Scientist: The target is a DUF222 domain-containing protein from Asanoa: MTGVDKLEQDVRTLLAAGDDPGAALDALPLLRTIRDRIDATESALIESARLGGASWATIAGALGLATRQAAEQRYLRLTGDQSRDVRPTRQTRQRQRSVDTQHGPAIAHLRATARTLLRRIEADAAWPDRFPRATLAHDTLKLAADAPPGALFSLATSVIDDLGPAHLPEPIQKAADDLRTALS

The starting minibinder is: DELLDVLRERAARYARDFAEEFAALKERVAKRGDKELEEELERRFRRAFPDSFRFAKDLAERDGSLSPEDLADEMELSLEFQMARIDLLARSA

Predicted starting complex, target first:
Amino acid sequence: MTGVDKLEQDVRTLLAAGDDPGAALDALPLLRTIRDRIDATESALIESARLGGASWATIAGALGLATRQAAEQRYLRLTGDQSRDVRPTRQTRQRQRSVDTQHGPAIAHLRATARTLLRRIEADAAWPDRFPRATLAHDTLKLAADAPPGALFSLATSVIDDLGPAHLPEPIQKAADDLRTALS
Amino acid sequence: DELLDVLRERAARYARDFAEEFAALKERVAKRGDKELEEELERRFRRAFPDSFRFAKDLAERDGSLSPEDLADEMELSLEFQMARIDLLARSA
């Protein structure tokens, strides 16, 4: 039986177990086997992309990860080449909330204001065509909305610079003015 | 002191790991002849490190429960977001 055929069969067995509590317990070892196969395939694909000249930033985007560091750490974990003592799921989520809290209401307000502007831009189907840096401003704002406080100020300032003297629809202009005020 | 040594080492490692990528971004912009954009990329690259370093030091003062490694992780995360902007900026022309 080929490795592809075995994987297919394992996935079918796993999915068939979903509604039976007894079958669910028996399927858990199978899930580990499938996960190991996916991990091996992922590391091989990352290696192939690197050989083809892809940057870690490009690979991060393909993996749905926010940063090149996250992609590199994921690859190192998949290959077993170094310690994985940092626990990014617990630490990352908890740390973002803690860091925002430690910098107080001004940071929370700045982030909320940035997210409001982002929502209004995303509701505007014509946004990419409004001025030369419109797409850059949108993409930078997506980064800012999730940034740690140190990068949030810099990225939000960059968004305001990208907007420049552009004439914006009233709901977006109001949100941009609020962001300018939050940066002051 | 221990915090400063950890932060400096992590920043230096990050700079080495990003160096090829940054050089490629600059070359792409240089080929277009957009000197103003090339200067903006260089300025943002140079500013990202002291800005992220200062952020980590300020965080250490506000939250004494964070280890030097935790603070270095926060500094690197800040660097990653600023480098992501640099990448976007290089592609925007």
């Amino acid at each position: 039986m080929t490795g592809v055929d075995k994987l297919e069969q394992d996935v079918r067995t796993l999915l068939a177990a979903g509604d039976d509590p007894g079958a669910a317990l028996d399927a858990l070892p199978l899930l580990r086997t499938i996960r190991d196969r996916i991990d091996a395939t992922e590391s091989a694909l990352i290696e192939s992309a690197r050989l083809g000249g892809a940057s870690w930033a490009t690979i991060a985007g393909a993996l749905g990860l926010a940063t090149r560091q996250a992609a590199e750490q994921r690859y190192l974990r998949l290959t077993g080449d170094q310690s994985r003592d940092v626990r990014p799921t617990r630490q990352t989520r908890q740390r973002q909330r803690s860091v925002d809290t430690q910098h107080g209401p001004a940071i929370a307000h700045l982030r909320a204001t940035a997210r409001t502007l982002l929502r209004r831009i995303e509701a505007d189907a014509a946004w990419p065509d409004r001025f030369p840096r419109a797409t850059l401003a949108h993409d930078t704002l997506k980064l800012a909305a999730d940034a740690p406080p140190g990068a949030l100020f810099s990225l939000a300032t960059s968004v305001i610079d990208d907007l420049g003297p552009a004439h914006l629809p009233e709901p977006i202009q109001k949100a941009a003015d609020d962001l300018r005020t939050a940066l002051s | 002191d221990e915090l400063l040594d950890v932060l400096r080492e992590r920043a230096a490692r990050y700079a080495r790991d990003f160096a090829e990528e940054f050089a490629a971004l600059k070359e792409r912009v240089a080929k277009r002849g957009d000197k103003e954009l090339e200067e903006e990329l260089e300025r943002r690259f140079r500013r990202a490190f002291p800005d992220s370093f200062r952020f980590a030091k300020d965080l250490a003062e506000r939250d004494g429960s964070l280890s030097p490694e935790d603070l270095a992780d926060e500094m690197e995360l800040s660097l990653e977001f600023q480098m992501a902007r640099i990448d976007l900026l290089a592609r925007s022309a």

Where do they meet?

Colleague: All structures and outcomes here are computed predictions, untested by experiment. The binder's third helix lies across target L136, L143 and L155 and the loop from A147 to A151. Its second helix reaches that loop and target V99.

Scientist: In the binder's first helix, D17 sits near target E72, and E21 grazes target A57 and R68. Does D17W+E21W reduce affinity?

Colleague: Yes, predicted affinity falls sharply, and the mutant has no reliable placement. Two tryptophans may be too bulky here, but the contacts cannot say.

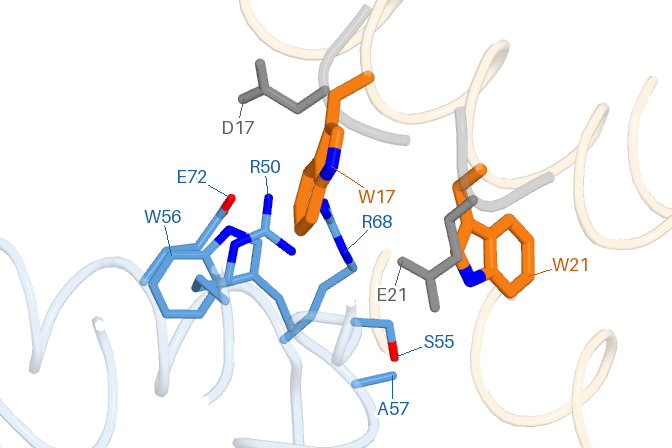
D17W+E21W overlaid on the earlier pose near target A57, R68 and E72, with old side chains gray, new ones orange and target residues blue. Here and below, any dashes link polar atoms that lie close in one sampled model; some don't hold up in repeat predictions, and the text doesn't count them.

Scientist: Binder L59, in the second helix, rests on target V99, and D63, in the following loop, on target Q102. Is L59M+D63F tighter or looser than the start?

Colleague: Much looser, as modelled. The binder shifts, with F63 meeting target H103, M59 lacking a steady partner and F55 leaving target P149. Disturbed packing may outweigh the gains, which include a salt bridge from binder R44 to target D162.

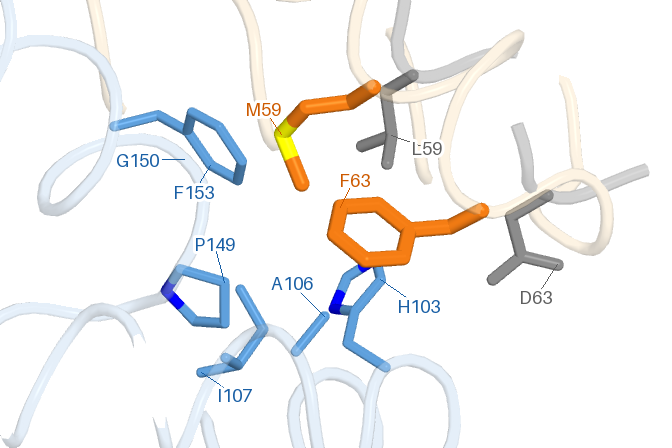
L59M+D63F near target H103, P149 and G150, with the old binder overlaid on the new pose.

Scientist: In the third helix, binder D73 has no steady partner. Binder R85 touches target L136 and L155, hydrogen-bonds to T140 and pairs with D162, close to the like-charged R133. Does D73V+R85D cost any binding?

Colleague: No, predicted binding holds. V73 brushes target R95, while D85 touches target L155 and hydrogen-bonds to S158. Binder R44 takes over the D162 salt bridge, perhaps compensating. Ties aren't carried forward, so the start remains the working design.

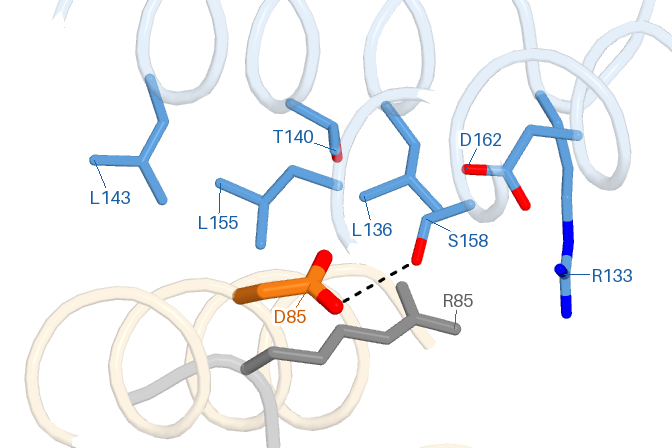
R85D among target R133, L155, S158 and D162.

Scientist: Binder F55, in the second helix, lies against target V99, P149 and G150. Would F55Y bind better or worse?

Colleague: Better, by prediction, and it becomes the working design. Y55 keeps those partners and adds target H103 and P148, while binder Q82 gains a hydrogen bond to target S154. Tyrosine probably preserves the ring's fit against the loop while reaching farther.

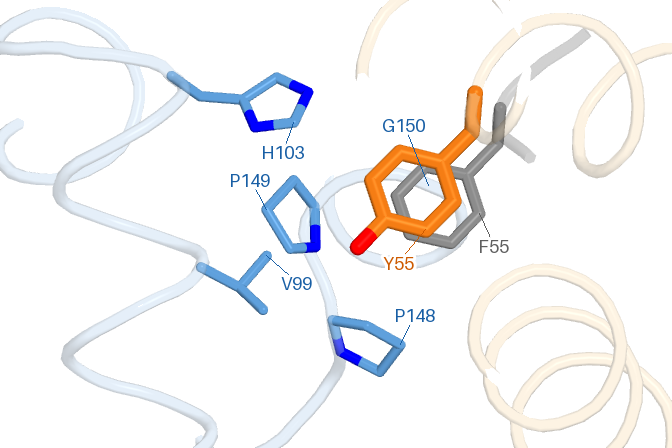
F55Y with target V99, H103 and P148 to G150.

Scientist: Binder L59 now touches target H103, and L77, in the third helix, touches target P148. Does L59W+L77F reduce affinity?

Colleague: No, computed affinity is about level. W59 adds target V99 and F77 adds target T92, but binder Y55 loses V99. The larger rings may mostly redistribute the packing.

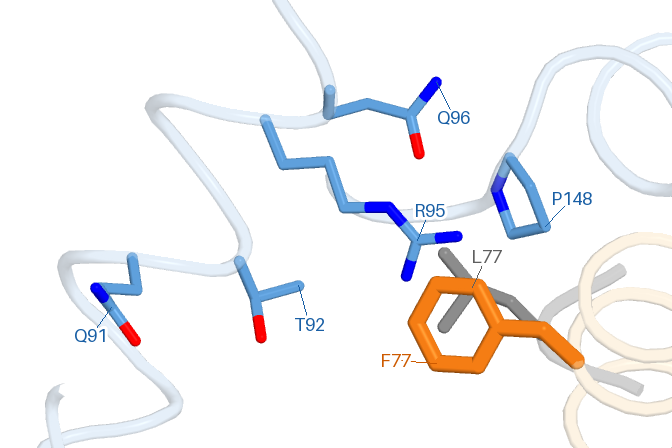
L77F beside target T92 and P148.

Scientist: At those same positions, is L59M+L77H tighter or looser than the working design?

Colleague: Looser, in the prediction. M59 meets target V99 and H77 stays on target P148, but binder Q82 loses its bond to target S154. Polar histidine may suit the proline less than leucine or phenylalanine does, though either replacement could be responsible.

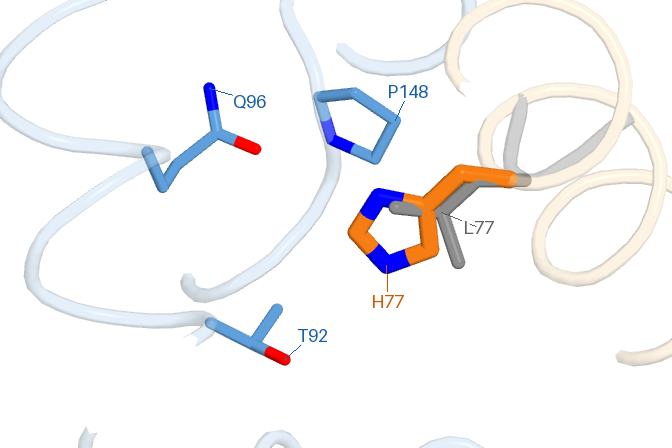
L77H near target Q96 and P148, with the old binder overlaid on the new pose.

Scientist: Binder S92, in the tail, rests against target L136. Does S92Q cost anything?

Colleague: No cost is predicted. The pose shifts, and Q92 only skims target R133 and L136, suggesting a tolerant edge position.

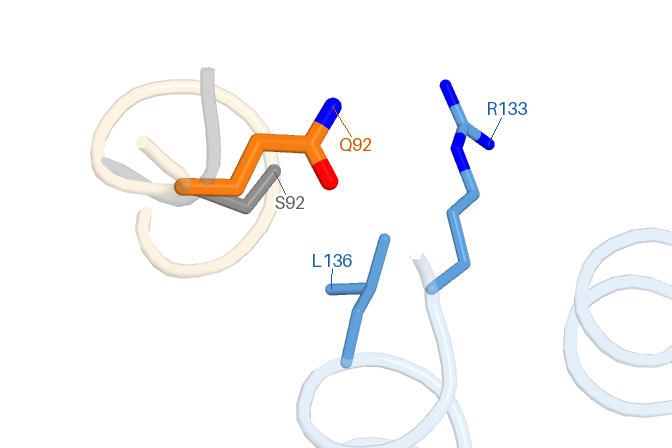
S92Q near target R133 and L136, with the old binder overlaid on the new pose.

Scientist: Binder Y55 spans target V99, H103 and the loop, while R85 bonds to target T140 and D162. Would Y55V+R85K bind better or worse?

Colleague: Far worse, as computed. K85 preserves both bonds, though it loses target L136 and S158, and V55 reaches only target G150. Losing the ring is the likelier cause, but this mutant doesn't isolate it.

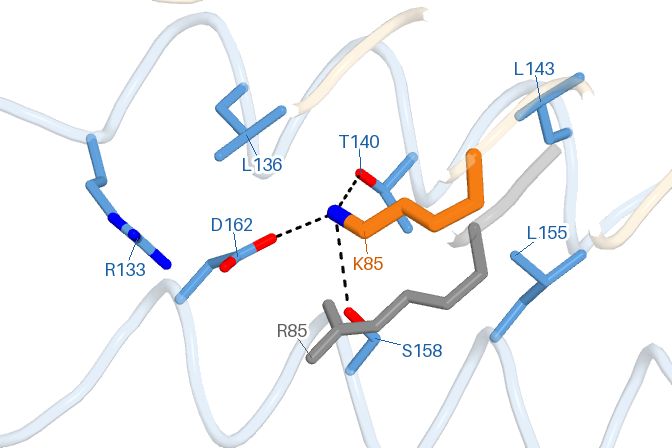
R85K among target T140, L155 and D162.

Scientist: Given those bonds from binder R85, does R85Q alone reduce affinity?

Colleague: No, expected affinity stays about the same. Q85 lies against target T140 and L155 without either bond. Together with the aspartate mutant, this suggests the positive charge is dispensable.

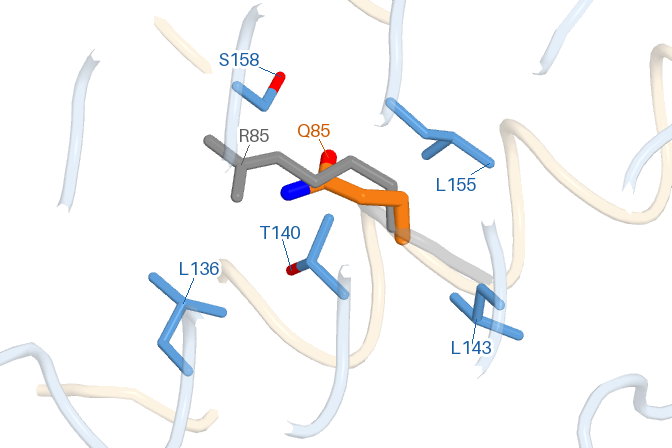
R85Q near target T140 and L155, with the old binder overlaid on the new pose.

Scientist: In the second helix, binder R44 hydrogen-bonds to target S158 and pairs with D161, while binder R62 touches target H103. Is R44Y+R62G tighter or looser?

Colleague: Tighter, by prediction, so both replacements join the working design. Y44 hydrogen-bonds to target S154, and G62 has no steady contact. Tyrosine may pay less for being held in place than flexible arginine, although the credit can't be divided yet.

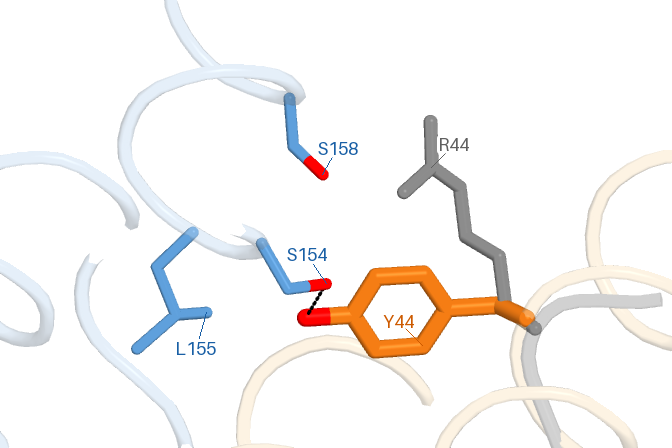
R44Y near target S154 and S158, with the old binder overlaid on the new pose.

Scientist: Binder L59 touches target H103, and S78, in the third helix, sits against target G150. Does L59Q+S78G cost any binding?

Colleague: Yes, modelled binding drops. Q59 hydrogen-bonds to target H103, but G78 only grazes target P148 and A151. The binder shifts, parting Y44 from target S154 and Y55 from target P148. Glycine may loosen the helix and its fit to the loop, though Q59 could contribute.

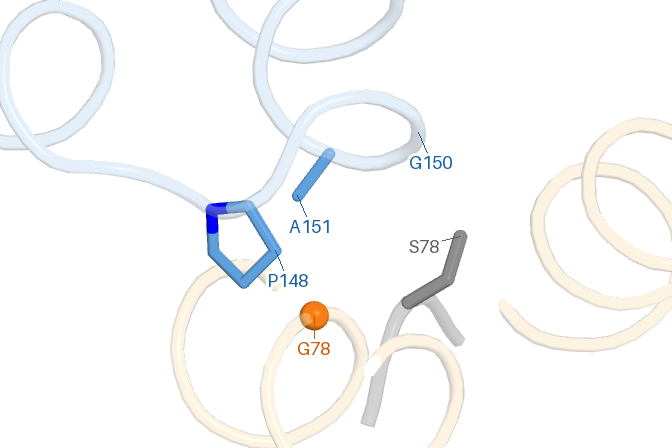
S78G beside target P148, G150 and A151.

Scientist: Along the third helix, binder F81 nestles among target L143, D146, A147, P148 and L155, and binder L88 meets target D139 and L143. Would F81L+L88Y bind better or worse?

Colleague: Far worse, the prediction says, with no dependable pose. Leucine might underfill the pocket, or tyrosine might crowd its neighbors, but there are no trustworthy contacts to judge by.

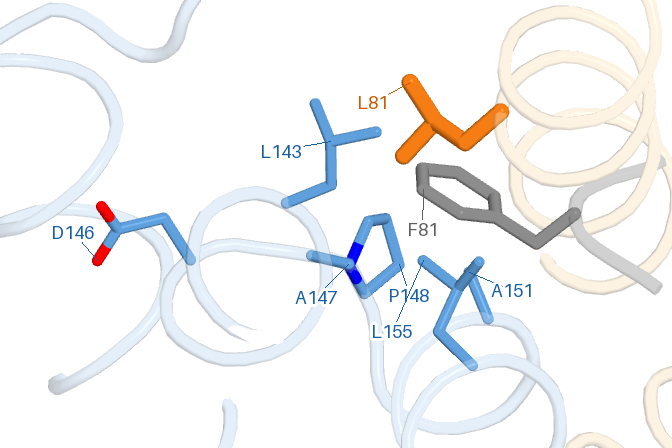
F81L among target L143, P148 and L155.

Scientist: In that same pocket, does F81Y reduce affinity?

Colleague: No, predicted affinity is essentially unchanged. The pose shifts, but Y81 keeps the ring's partners and hydrogen-bonds to the backbone of target D146. That bond may only repay the cost of taking the hydroxyl out of water.

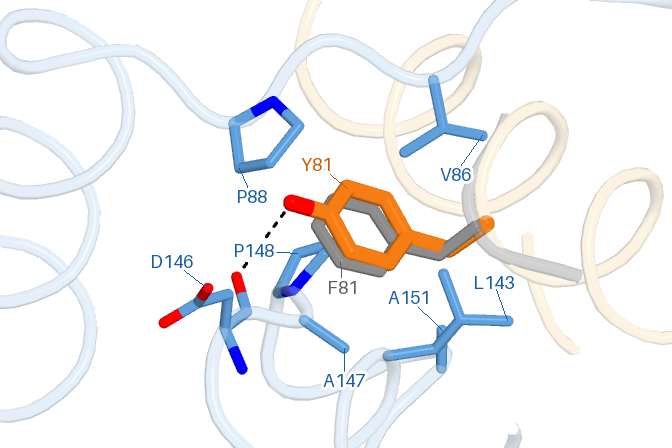
F81Y near target L143, D146 and P148, with the old binder overlaid on the new pose.

Scientist: Binder E20, in the first helix, has no steady partner, and S78 still touches target G150. Is E20P+S78A tighter or looser?

Colleague: Tighter, as modelled, and this becomes the working design. The pose shifts, with A78 against target G150 and P20 making no lasting contact. Alanine favors helices and may suit this close approach, while proline could reshape the first helix. The contacts don't reveal which matters.

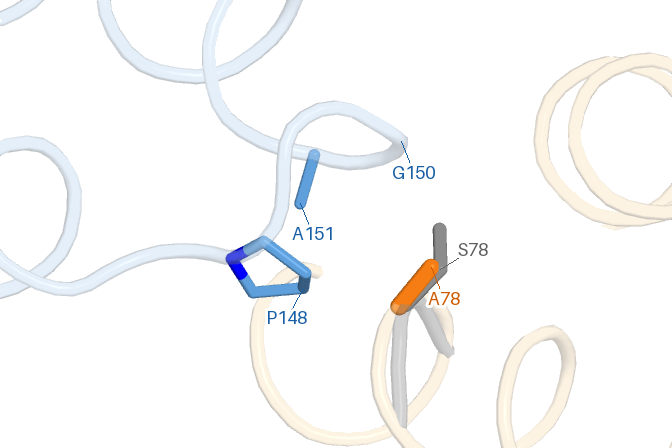
S78A near target P148, G150 and A151, with the old binder overlaid on the new pose.

Scientist: Binder D17 now has no stable contact, while Q82, in the third helix, touches target A151 and hydrogen-bonds to S154. Does D17E+Q82L cost anything?

Colleague: No, computed binding holds. E17 stays unengaged, and L82 meets target A151 and L155 in a shifted pose. Nonpolar packing may make up for the lost hydrogen bond.

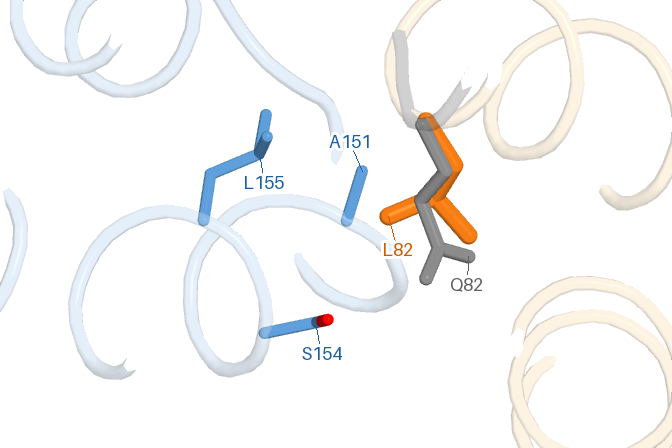
Q82L near target A151, S154 and L155, with the old binder overlaid on the new pose.

Scientist: Binder F81 now also reaches target V86. Would D17E+F81A bind better or worse?

Colleague: Worse, by prediction. E17 again has no partner, A81 barely reaches the pocket walls, and binder L77 leaves target P148 as the pose moves. Since D17E was tolerated in the previous mutant, the missing ring is the likely cause.

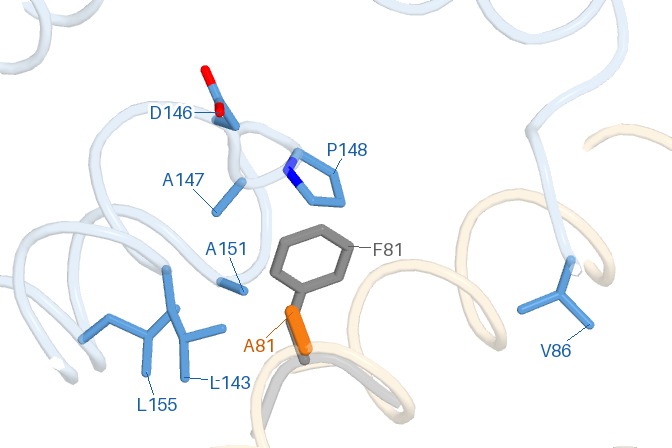
F81A among target V86, L143, P148 and L155.

Scientist: Binder R28 and R91, in the first and third helices, have no consistent target contact. Does R28M+R91H reduce affinity?

Colleague: No, modelled affinity is much the same. The pose shifts, but neither new residue engages the target, which probably explains the tolerance.

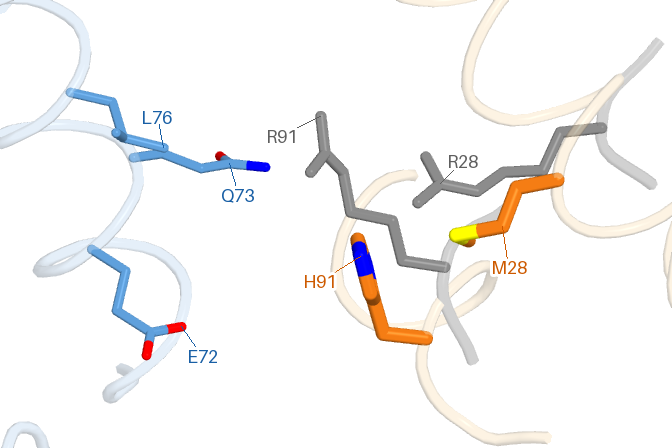
R28M+R91H with target E72, Q73 and L76.

Scientist: Binder G62 has no steady partner, and S92 touches target L136. Is G62R+S92Q tighter or looser?

Colleague: Neither, as predicted. In a shifted pose, R62 regains target H103 and Q92 rests on target L136. As S92Q was neutral before, this hints that Y44 mattered more than G62 in their joint gain.

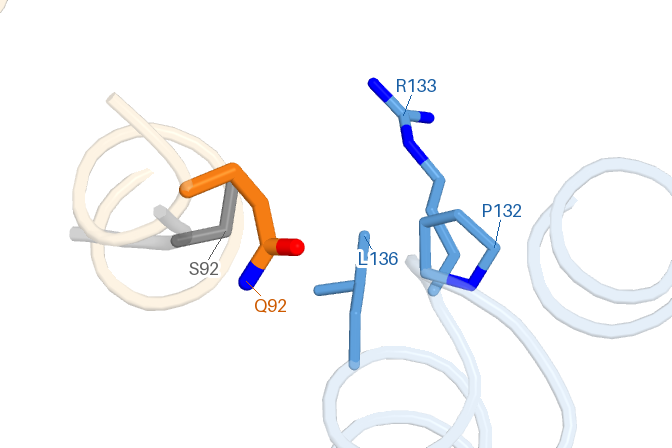
S92Q near target R133 and L136, with the old binder overlaid on the new pose.

Scientist: Which design comes out best overall?

Colleague: The one carrying E20P+R44Y+F55Y+R62G+S78A, predicted to bind far better than the start: DELLDVLRERAARYARDFAPEFAALKERVAKRGDKELEEELERYFRRAFPDSFRYAKDLAEGDGSLSPEDLADEMELALEFQMARIDLLARSA

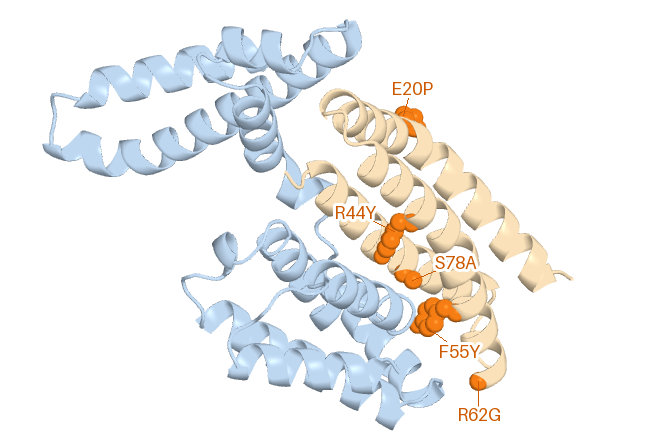
The final complex, with the target pale blue, the binder pale orange and side chains that differ from the start as orange spheres.

Scientist: So what does this target want from a binder?

Colleague: The predictions favor aromatic rings around the target's A147 to A151 loop: tyrosine at binder position 55, against target P149 and G150, and phenylalanine or tyrosine at 81, in the pocket by target L143 and L155. They also favor alanine at 78, against target G150, and tyrosine at 44, bonding to target S154, although each arrived with another replacement.

Around that core, leucine or phenylalanine at binder 77 covers target P148, and leucine at 88 covers target L143. Binder 82 accepts glutamine or leucine, and 85 accepts glutamine despite losing the salt bridge. The predictions argue against shrinking the rings at 55 and 81. From paired replacements only, they also caution against glycine at 78, histidine at 77, phenylalanine at 63, tyrosine at 88 and tryptophans at 17 and 21.